# Designing a minibinder for adenosylcobinamide kinase

How can one small protein complement aromatic rings, clustered negative charges and exposed loop backbone at once? This site on adenosylcobinamide kinase from Clostridia presents all three. A binder has to cover nonpolar surface while finding partners for the polar groups it takes out of water.

Target sequence: MSIFISGGCKNGKSTLAERIASASAGPRYYVATMIPHDGEDEARIRRHRLARRELGFTTIECGRSILDALQSADTAGAFLIDSVTALLANEMFTEGGAFVPNAADMVARDLLAFIAKAPDTVLVSDDIFQDAGLYDEWTERYRAGLGMIGCSLAKACDRVIEVVAGQAIIYKGDVPWNC

Starting minibinder, 76 residues: DELLVERELRERDGDEETSVTIFIYPLDEDGDGGTYEVEVIDNNTKTVYTYTYKGKNVDFVLLRVIIYVYLRFFSD

Co-folded model of the target and the binder:
Amino acid sequence: MSIFISGGCKNGKSTLAERIASASAGPRYYVATMIPHDGEDEARIRRHRLARRELGFTTIECGRSILDALQSADTAGAFLIDSVTALLANEMFTEGGAFVPNAADMVARDLLAFIAKAPDTVLVSDDIFQDAGLYDEWTERYRAGLGMIGCSLAKACDRVIEVVAGQAIIYKGDVPWNC
Amino acid sequence: DELLVERELRERDGDEETSVTIFIYPLDEDGDGGTYEVEVIDNNTKTVYTYTYKGKNVDFVLLRVIIYVYLRFFSD
């Protein structure tokens, strides 16, 4: 069963996603999409990896080209992709500073292919810039890209969950922002 | 070097407020538009983080830094 979880920052999405994926009896994979910037990020990643190993997760670090995460994994297992937000940022902006104009389309297609190959997948997206009143060109492109990916996932996933103020809202068969 | 950007981000979670300030300076003066020095200041702890970012212009780099700040400082 594929599940898309969205919501604002600091609202328990990652904890909910871990609980859902931990209910699976088979192999469990945590696909970490954030790329560390410094030693504090690396230490945080190590702590989370150790904690998730105690919950039975194998961590796959995959900041770009998300389908590569499946090459070393049992696709019948449970997957937790954390997060779509970081994945789009990594694909849209290369380390060399280039902009990739079709990154959002590529991420959407790759995530749809991912859940087709690994049907027991939970995907997490953070709704960043929701409160931003600024409309510079790059922020608008990122927000539009993230929104388009979210719509694609909401259509394709078996369940869609929005976390609002710490409460989970479950949408079944419906896409609340696609209507 | 000349200050290109000063930007403060704030997020509230109930009674808690997280505040981060971003400063961006040019690092490559040749005008390639290639490299920037970025200072990220956690205003709660007064910790300063310094990074090098590449991008064609400062607005491009600023967006990348803002996304990182949200993921590092404002997420779970």

All structures and outcomes here come from computed predictions, with no affinity actually measured. Each variant is compared with the parent sequence, meaning the best design so far. Target residues are labelled as such, and all others belong to the binder.

## 1. Y49V and Y51R

On the binder's fourth strand, Y49 hydrogen-bonds to target E40, while Y51 lies against target H37 and hydrogen-bonds to target D38. Does predicted binding survive Y49V and Y51R intact?

Result: No, it weakens. V49 only grazes target D38, R51 touches only target H37, and Y53 loses its hydrogen bond to that histidine. Arginine forms no salt bridge despite the nearby acids, suggesting that the tyrosines' shape and hydroxyl placement matter more than added charge.

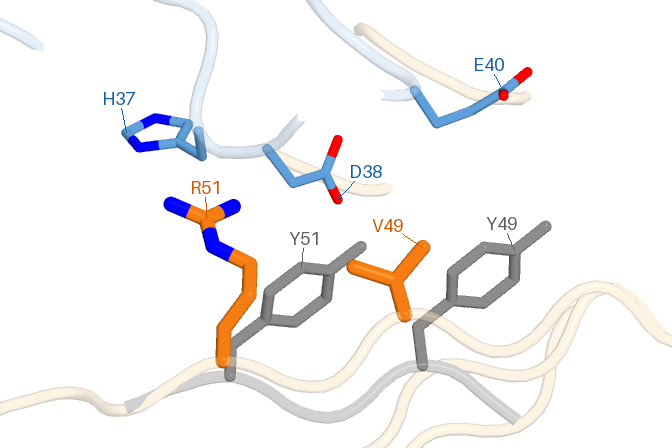
Y51R and Y49V near target H37, D38 and E40, with old side chains gray, new ones orange and target residues blue. Dashes in these pictures mark polar contacts in a single prediction; some don't hold up in repeat predictions, and the text doesn't count them.

## 2. Y53Q and F74D

Y53, on the same strand, rests on target H37 and hydrogen-bonds to it. F74, in the binder's helix, covers target C9. How would you describe the predicted impact of Y53Q and F74D on binding?

Result: Strongly negative, most likely. The variant cannot be placed reliably on the target, so its contacts are unknown. Exchanging aromatic rings for smaller polar groups plausibly costs packing, but either mutation could be responsible.

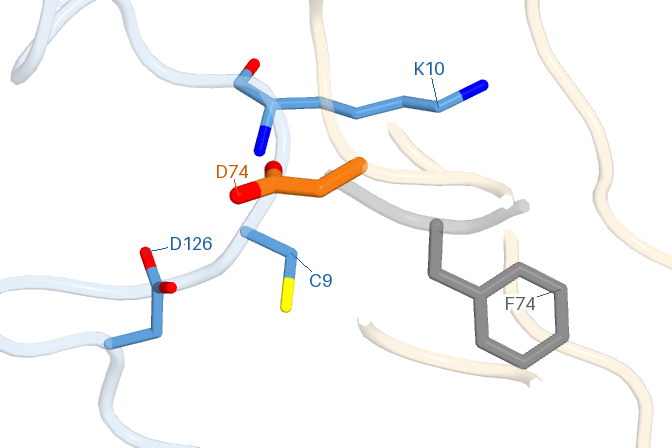
F74D overlaid on the parent's pose, near target C9, K10 and D126.

## 3. D1M and N57D

D1 has no lasting contact with the target, and loop residue N57 just brushes target W138. What is your call on D1M with N57D: keep, cut, or indifferent?

Result: Keep; predicted binding improves, and both mutations enter the parent sequence. D57 hydrogen-bonds to target W138, while M1 remains unengaged. Elsewhere, F74 gains a backbone hydrogen bond with target K10, and D76 adds a hydrogen bond to target S14. A carboxylate is a good acceptor for the indole NH, which may explain the gain, although N57D is not tested alone.

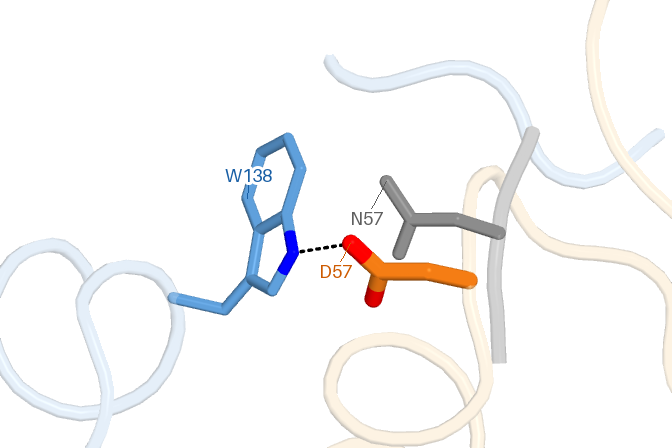
N57D beside target W138.

## 4. D59E and R64Y

In the helix, D59 sits against the like-charged target D136, and R64 leans on target F93. Does modelled binding survive D59E and R64Y intact?

Result: No, it weakens. Y64 retains contact with target F93 and adds a hydrogen bond to target H37. E59 stays near target D136 but no longer rests against it. These contacts do not clearly explain the decline.

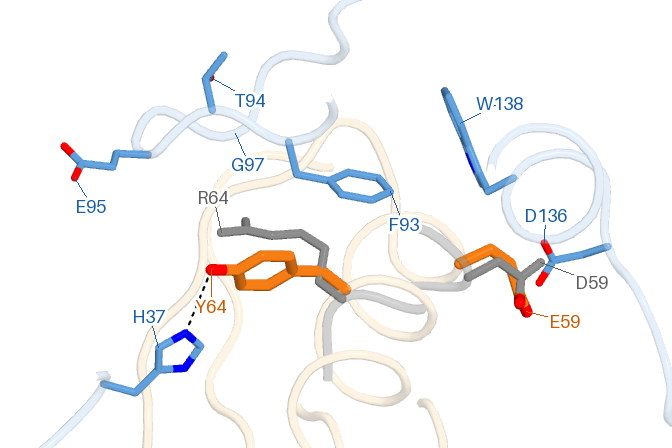
R64Y and D59E among target H37, F93, D136 and W138.

## 5. Y51K and F60E

Y51 contacts target H37 and D38. The helix residue F60 nestles among target F93, G97, F99 and W138. What impact on binding would you predict for Y51K and F60E?

Result: Strongly negative, most likely. K51 loses target D38, as does R72, and E60 retains only target F93 and W138. Placing a carboxylate among aromatic rings probably carries a heavy desolvation cost, though the missing tyrosine may also contribute.

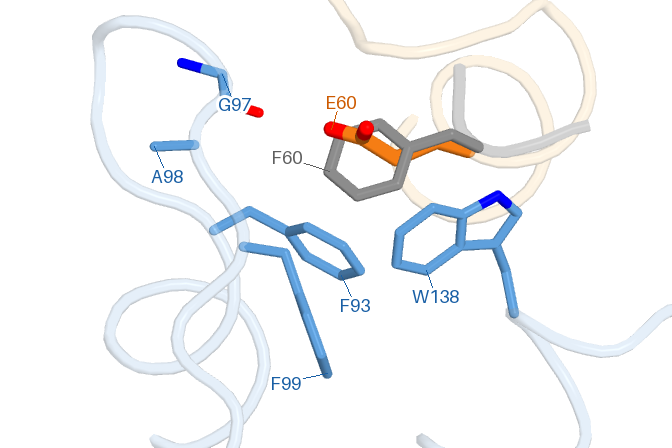
F60E among target F93, G97, A98, F99 and W138.

## 6. R72F and S75G

Late in the helix, R72 forms salt bridges with target D38, E40 and D41 but lies against the positive target R44. S75 skims target K10. Keep, cut, or indifferent on R72F with S75G?

Result: Indifferent; predicted binding is about flat, and the parent sequence stays. F72 gives up the salt bridges and settles against target M34, I35, P36, D41 and I45, while G75 still skims target K10. New nonpolar packing and relief of repulsion may offset the lost ion pairs.

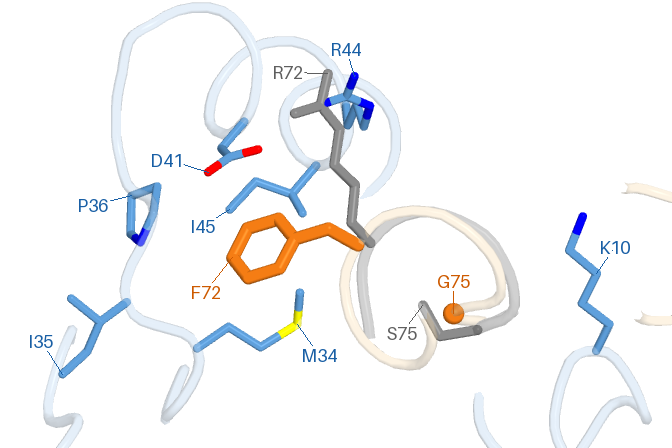
R72F and S75G with target K10, M34, I35, P36, D41, R44 and I45.

## 7. R64V and I67M

R64 touches target F93, and I67, about a helical turn away, fits among target A89, I128, F129 and Y142. Does predicted binding survive R64V and I67M intact?

Result: No, it weakens sharply. V64 still reaches target F93, but M67 loses target A89 and Y51 slips off target H37. Flexible methionine may fill the pocket less well than branched isoleucine, and valine is a poorer helix former than arginine. The two effects cannot be separated here.

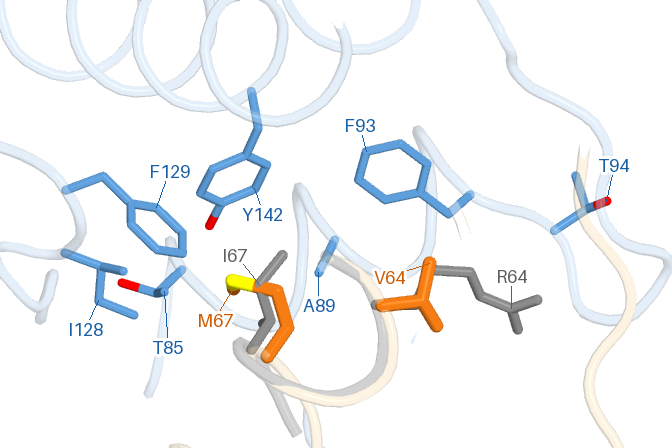
I67M and R64V near target A89, F93, I128, F129 and Y142.

## 8. F60L and Y70F

F60 occupies the aromatic pocket around target F93 and W138, while Y70, further along the helix, spans target C9 and I128. How would you describe the expected impact of F60L and Y70F on binding?

Result: Negative, most likely. L60 no longer reaches target G97 or F99, F70 loses target C9, and K54 leaves target G96. Both mutations are conservative, so the decline suggests that reach matters as well as hydrophobicity at one or both positions.

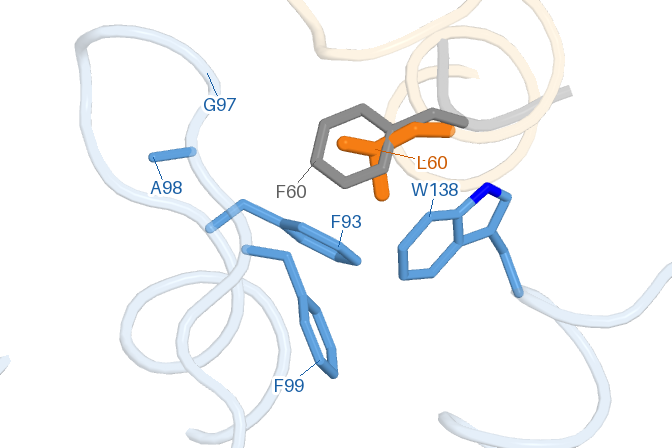
F60L among target F93, G97, A98, F99 and W138.

## 9. D57L and R64L

D57 hydrogen-bonds to target W138, and R64 lies along target F93. What is your call on D57L with R64L: keep, cut, or indifferent?

Result: Cut; predicted binding worsens greatly. No dependable bound arrangement emerges. Leucine's side chain cannot accept the tryptophan's hydrogen bond, which is one possible cause, but losing the long, charged arginine may matter too.

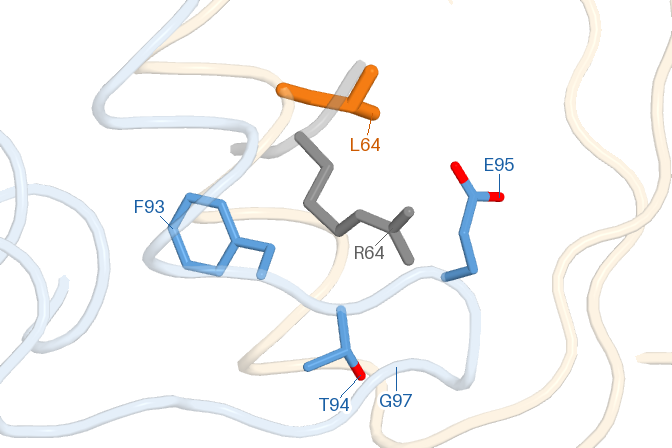
R64L superimposed on the parent's pose, near target F93, T94, E95 and G97.

## 10. L63I and R64K

In the helix, L63 contacts target F93, F129, W138, T139 and Y142, and its neighbor R64 shares target F93. Does computed binding survive L63I and R64K intact?

Result: Yes, essentially intact, though neither mutation is carried forward. I63 keeps all those partners except target Y142. K64 stays on target F93 and hydrogen-bonds to the backbone of target T94. Each replacement apparently preserves enough of the original size and chemistry.

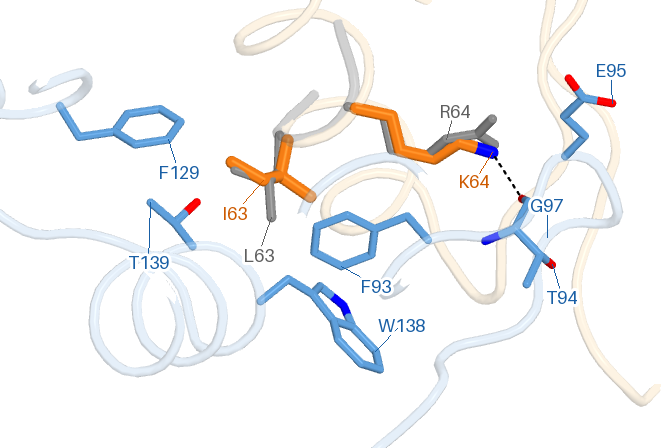
L63I and R64K with target F93, T94, F129, W138 and T139.

## 11. D59L and D76H

D59 abuts target D136. The C-terminal D76 touches target K10 and hydrogen-bonds to the backbone of target G12, K13 and S14, as well as the serine's side chain. What impact on binding would you predict for D59L and D76H?

Result: Negative, most likely. L59 touches target D136 without the charge repulsion, but H76 merely rests on target S14. A loop lined with backbone NH groups suits an anion, so losing the aspartate's hydrogen bonds probably outweighs any relief at position 59.

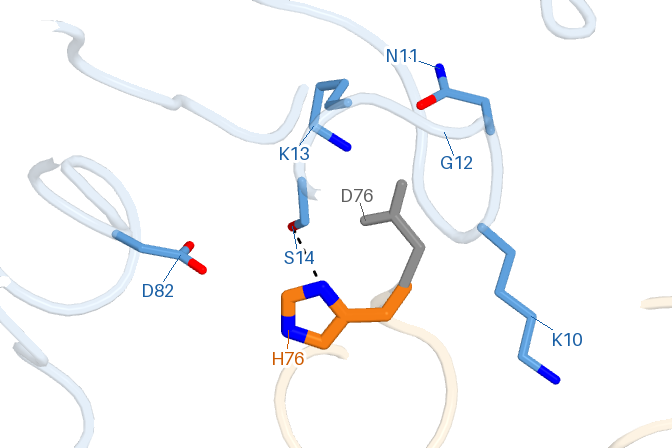
D76H beside target K10, N11, G12, K13 and S14.

## 12. G55L and R64K

G55, at the end of the fourth strand, makes glancing contact with target G97, and R64 rests on target F93. Keep, cut, or indifferent on G55L with R64K?

Result: Cut; modelled binding worsens greatly. L55 presses against target G97 and K64 retains target F93, but K54 loses target G96, K56 leaves target W138, and D57 loses its hydrogen bond. Since R64K is tolerated in variant 10, G55L is the likelier cause, perhaps because its bulk displaces the adjoining loop.

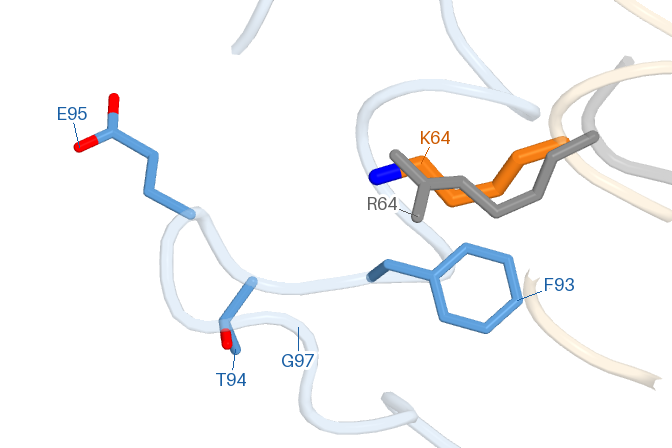
R64K near target F93, T94, E95 and G97.

## 13. G33I and T47K

Neither G33, in a loop, nor T47, on the fourth strand, touches the target consistently. Does predicted binding survive G33I and T47K intact?

Result: Yes, and it improves, so both mutations join the parent sequence. I33 reaches target G97, and K47 forms a salt bridge with target E40. D57 also gains packing against target W138, and F60 against target A98. The benefit probably comes from extending the interface while preserving its core, though each mutation's share is unknown.

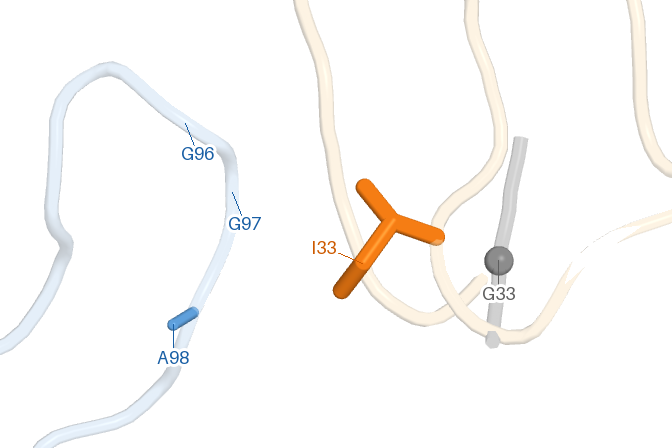
G33I beside target G96, G97 and A98.

## 14. K56P and R72K

Loop residue K56 lies against target W138. R72 pairs with target D38, E40 and D41, close to target R44. How would you describe the predicted impact of K56P and R72K on binding?

Result: Positive, most likely, and both mutations are carried forward. P56 maintains the tryptophan contact. K72 keeps the salt bridges, and a backbone hydrogen bond with target R44 replaces the close approach of like charges. Proline may stiffen the loop, lysine may fit the acidic patch with less repulsion, or both.

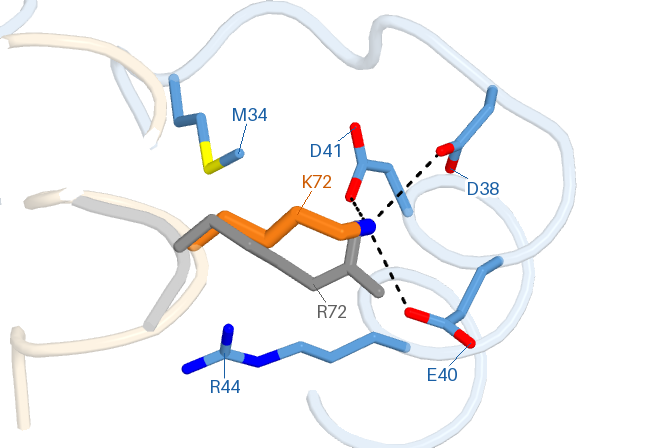
R72K among target M34, D38, E40, D41 and R44.

## 15. E11N and L63I

E11, on the first strand, has no stable target partner. L63 meets target F93, F129, W138 and T139. What is your call on E11N with L63I: keep, cut, or indifferent?

Result: Indifferent; expected binding is roughly flat, and the parent sequence stands. N11 only brushes target C9 and K10. I63 loses target W138, while I66 shifts from target F129 to target L134. This hydrophobic surface seems able to absorb modest repacking.

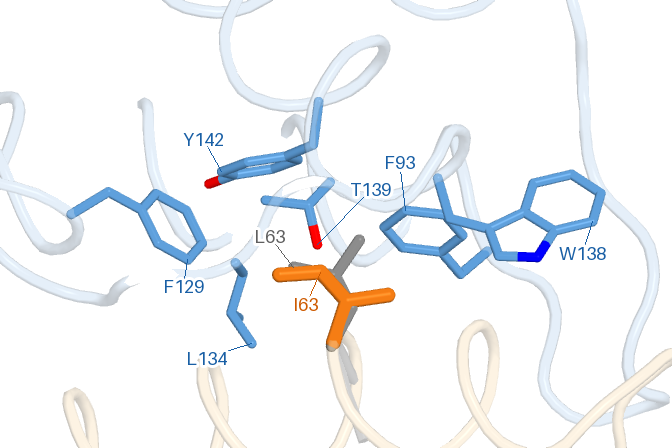
L63I with target F93, F129, L134, W138, T139 and Y142.

## 16. L63V and F73H

L63 sits among target F93, F129, W138 and T139, whereas F73, near the helix's end, scarcely reaches target K10. Does predicted binding survive L63V and F73H intact?

Result: Yes, about intact, with no change to the parent sequence. V63 gives up only target W138, and H73 remains peripheral. A smaller aliphatic side chain may suffice because other binder residues still cover the tryptophan.

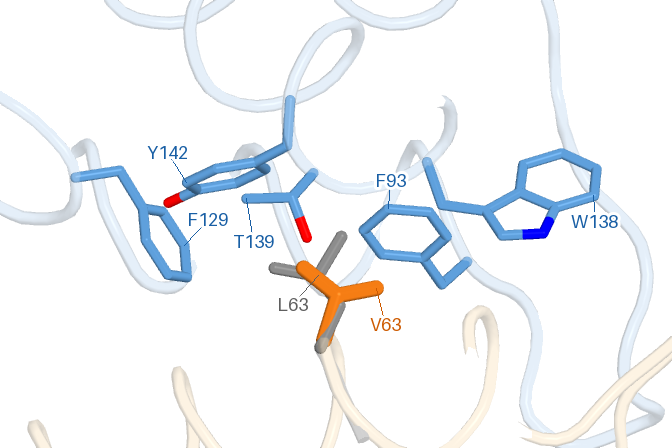
L63V with target F93, F129, W138, T139 and Y142.

## 17. D13Y and K72W

D13, on the first strand, touches target K10, and K72 forms salt bridges with target D38, E40 and D41. What impact on binding would you predict for D13Y and K72W?

Result: Negative, most likely. Y13 contacts target K10 and N11. W72 trades the salt bridges for packing against target M34, P36, D41, R44 and I45, while I66 and I67 both lose target F129. Phenylalanine makes a similar trade without evident cost in variant 6, so lost charge alone is an unlikely explanation. Tryptophan's bulk may shift the helix, or Y13 may contribute.

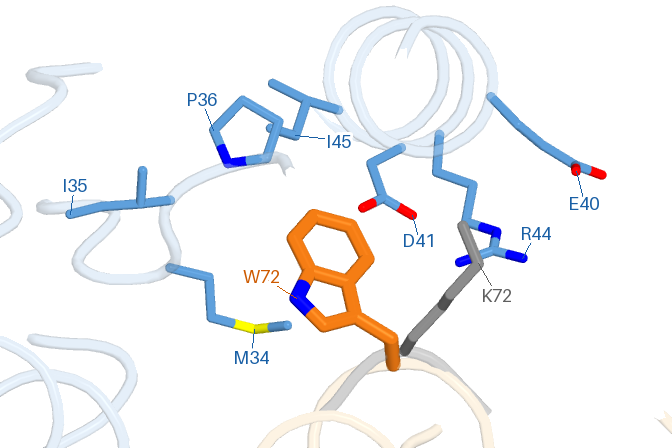
K72W near target M34, P36, E40, D41, R44 and I45.

## The best design and what the predictions favor

Variant 14 is the best overall, with far better predicted binding than the starting design. It carries D1M, G33I, T47K, K56P, N57D and R72K.

Final sequence: MELLVERELRERDGDEETSVTIFIYPLDEDGDIGTYEVEVIDNNTKKVYTYTYKGPDVDFVLLRVIIYVYLKFFSD

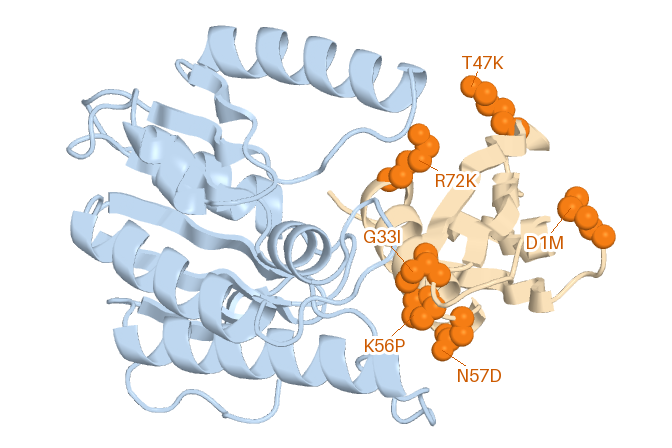
The final complex, with the target pale blue, the binder pale orange and side chains that differ from the start shown as orange spheres.

The predictions favor a hydrophobic helix face bordered by well-placed polar groups, although paired mutations make each positional preference an inference. At the core, they favor aromatic F60 among target F93, F99 and W138, branched I67 against target A89 and F129, and the rings of Y70 and F74 over target C9. Position 63 accepts leucine, isoleucine or valine, while position 64 fares best with a long, basic side chain.

Around target H37 and its acidic neighbors, the preferred pattern is tyrosine at 49, 51 and 53 with lysine at 47 and 72, though phenylalanine is also tolerated at 72. Aspartate suits position 57, beside target W138, and position 76, against the target's loop backbone. I33 and P56 accompany gains at the rim.

The predictions argue against a charged or smaller residue at 60, bulk at 55, tryptophan at 72, and replacements that remove the hydrogen bonds of the strand tyrosines, D57 or D76.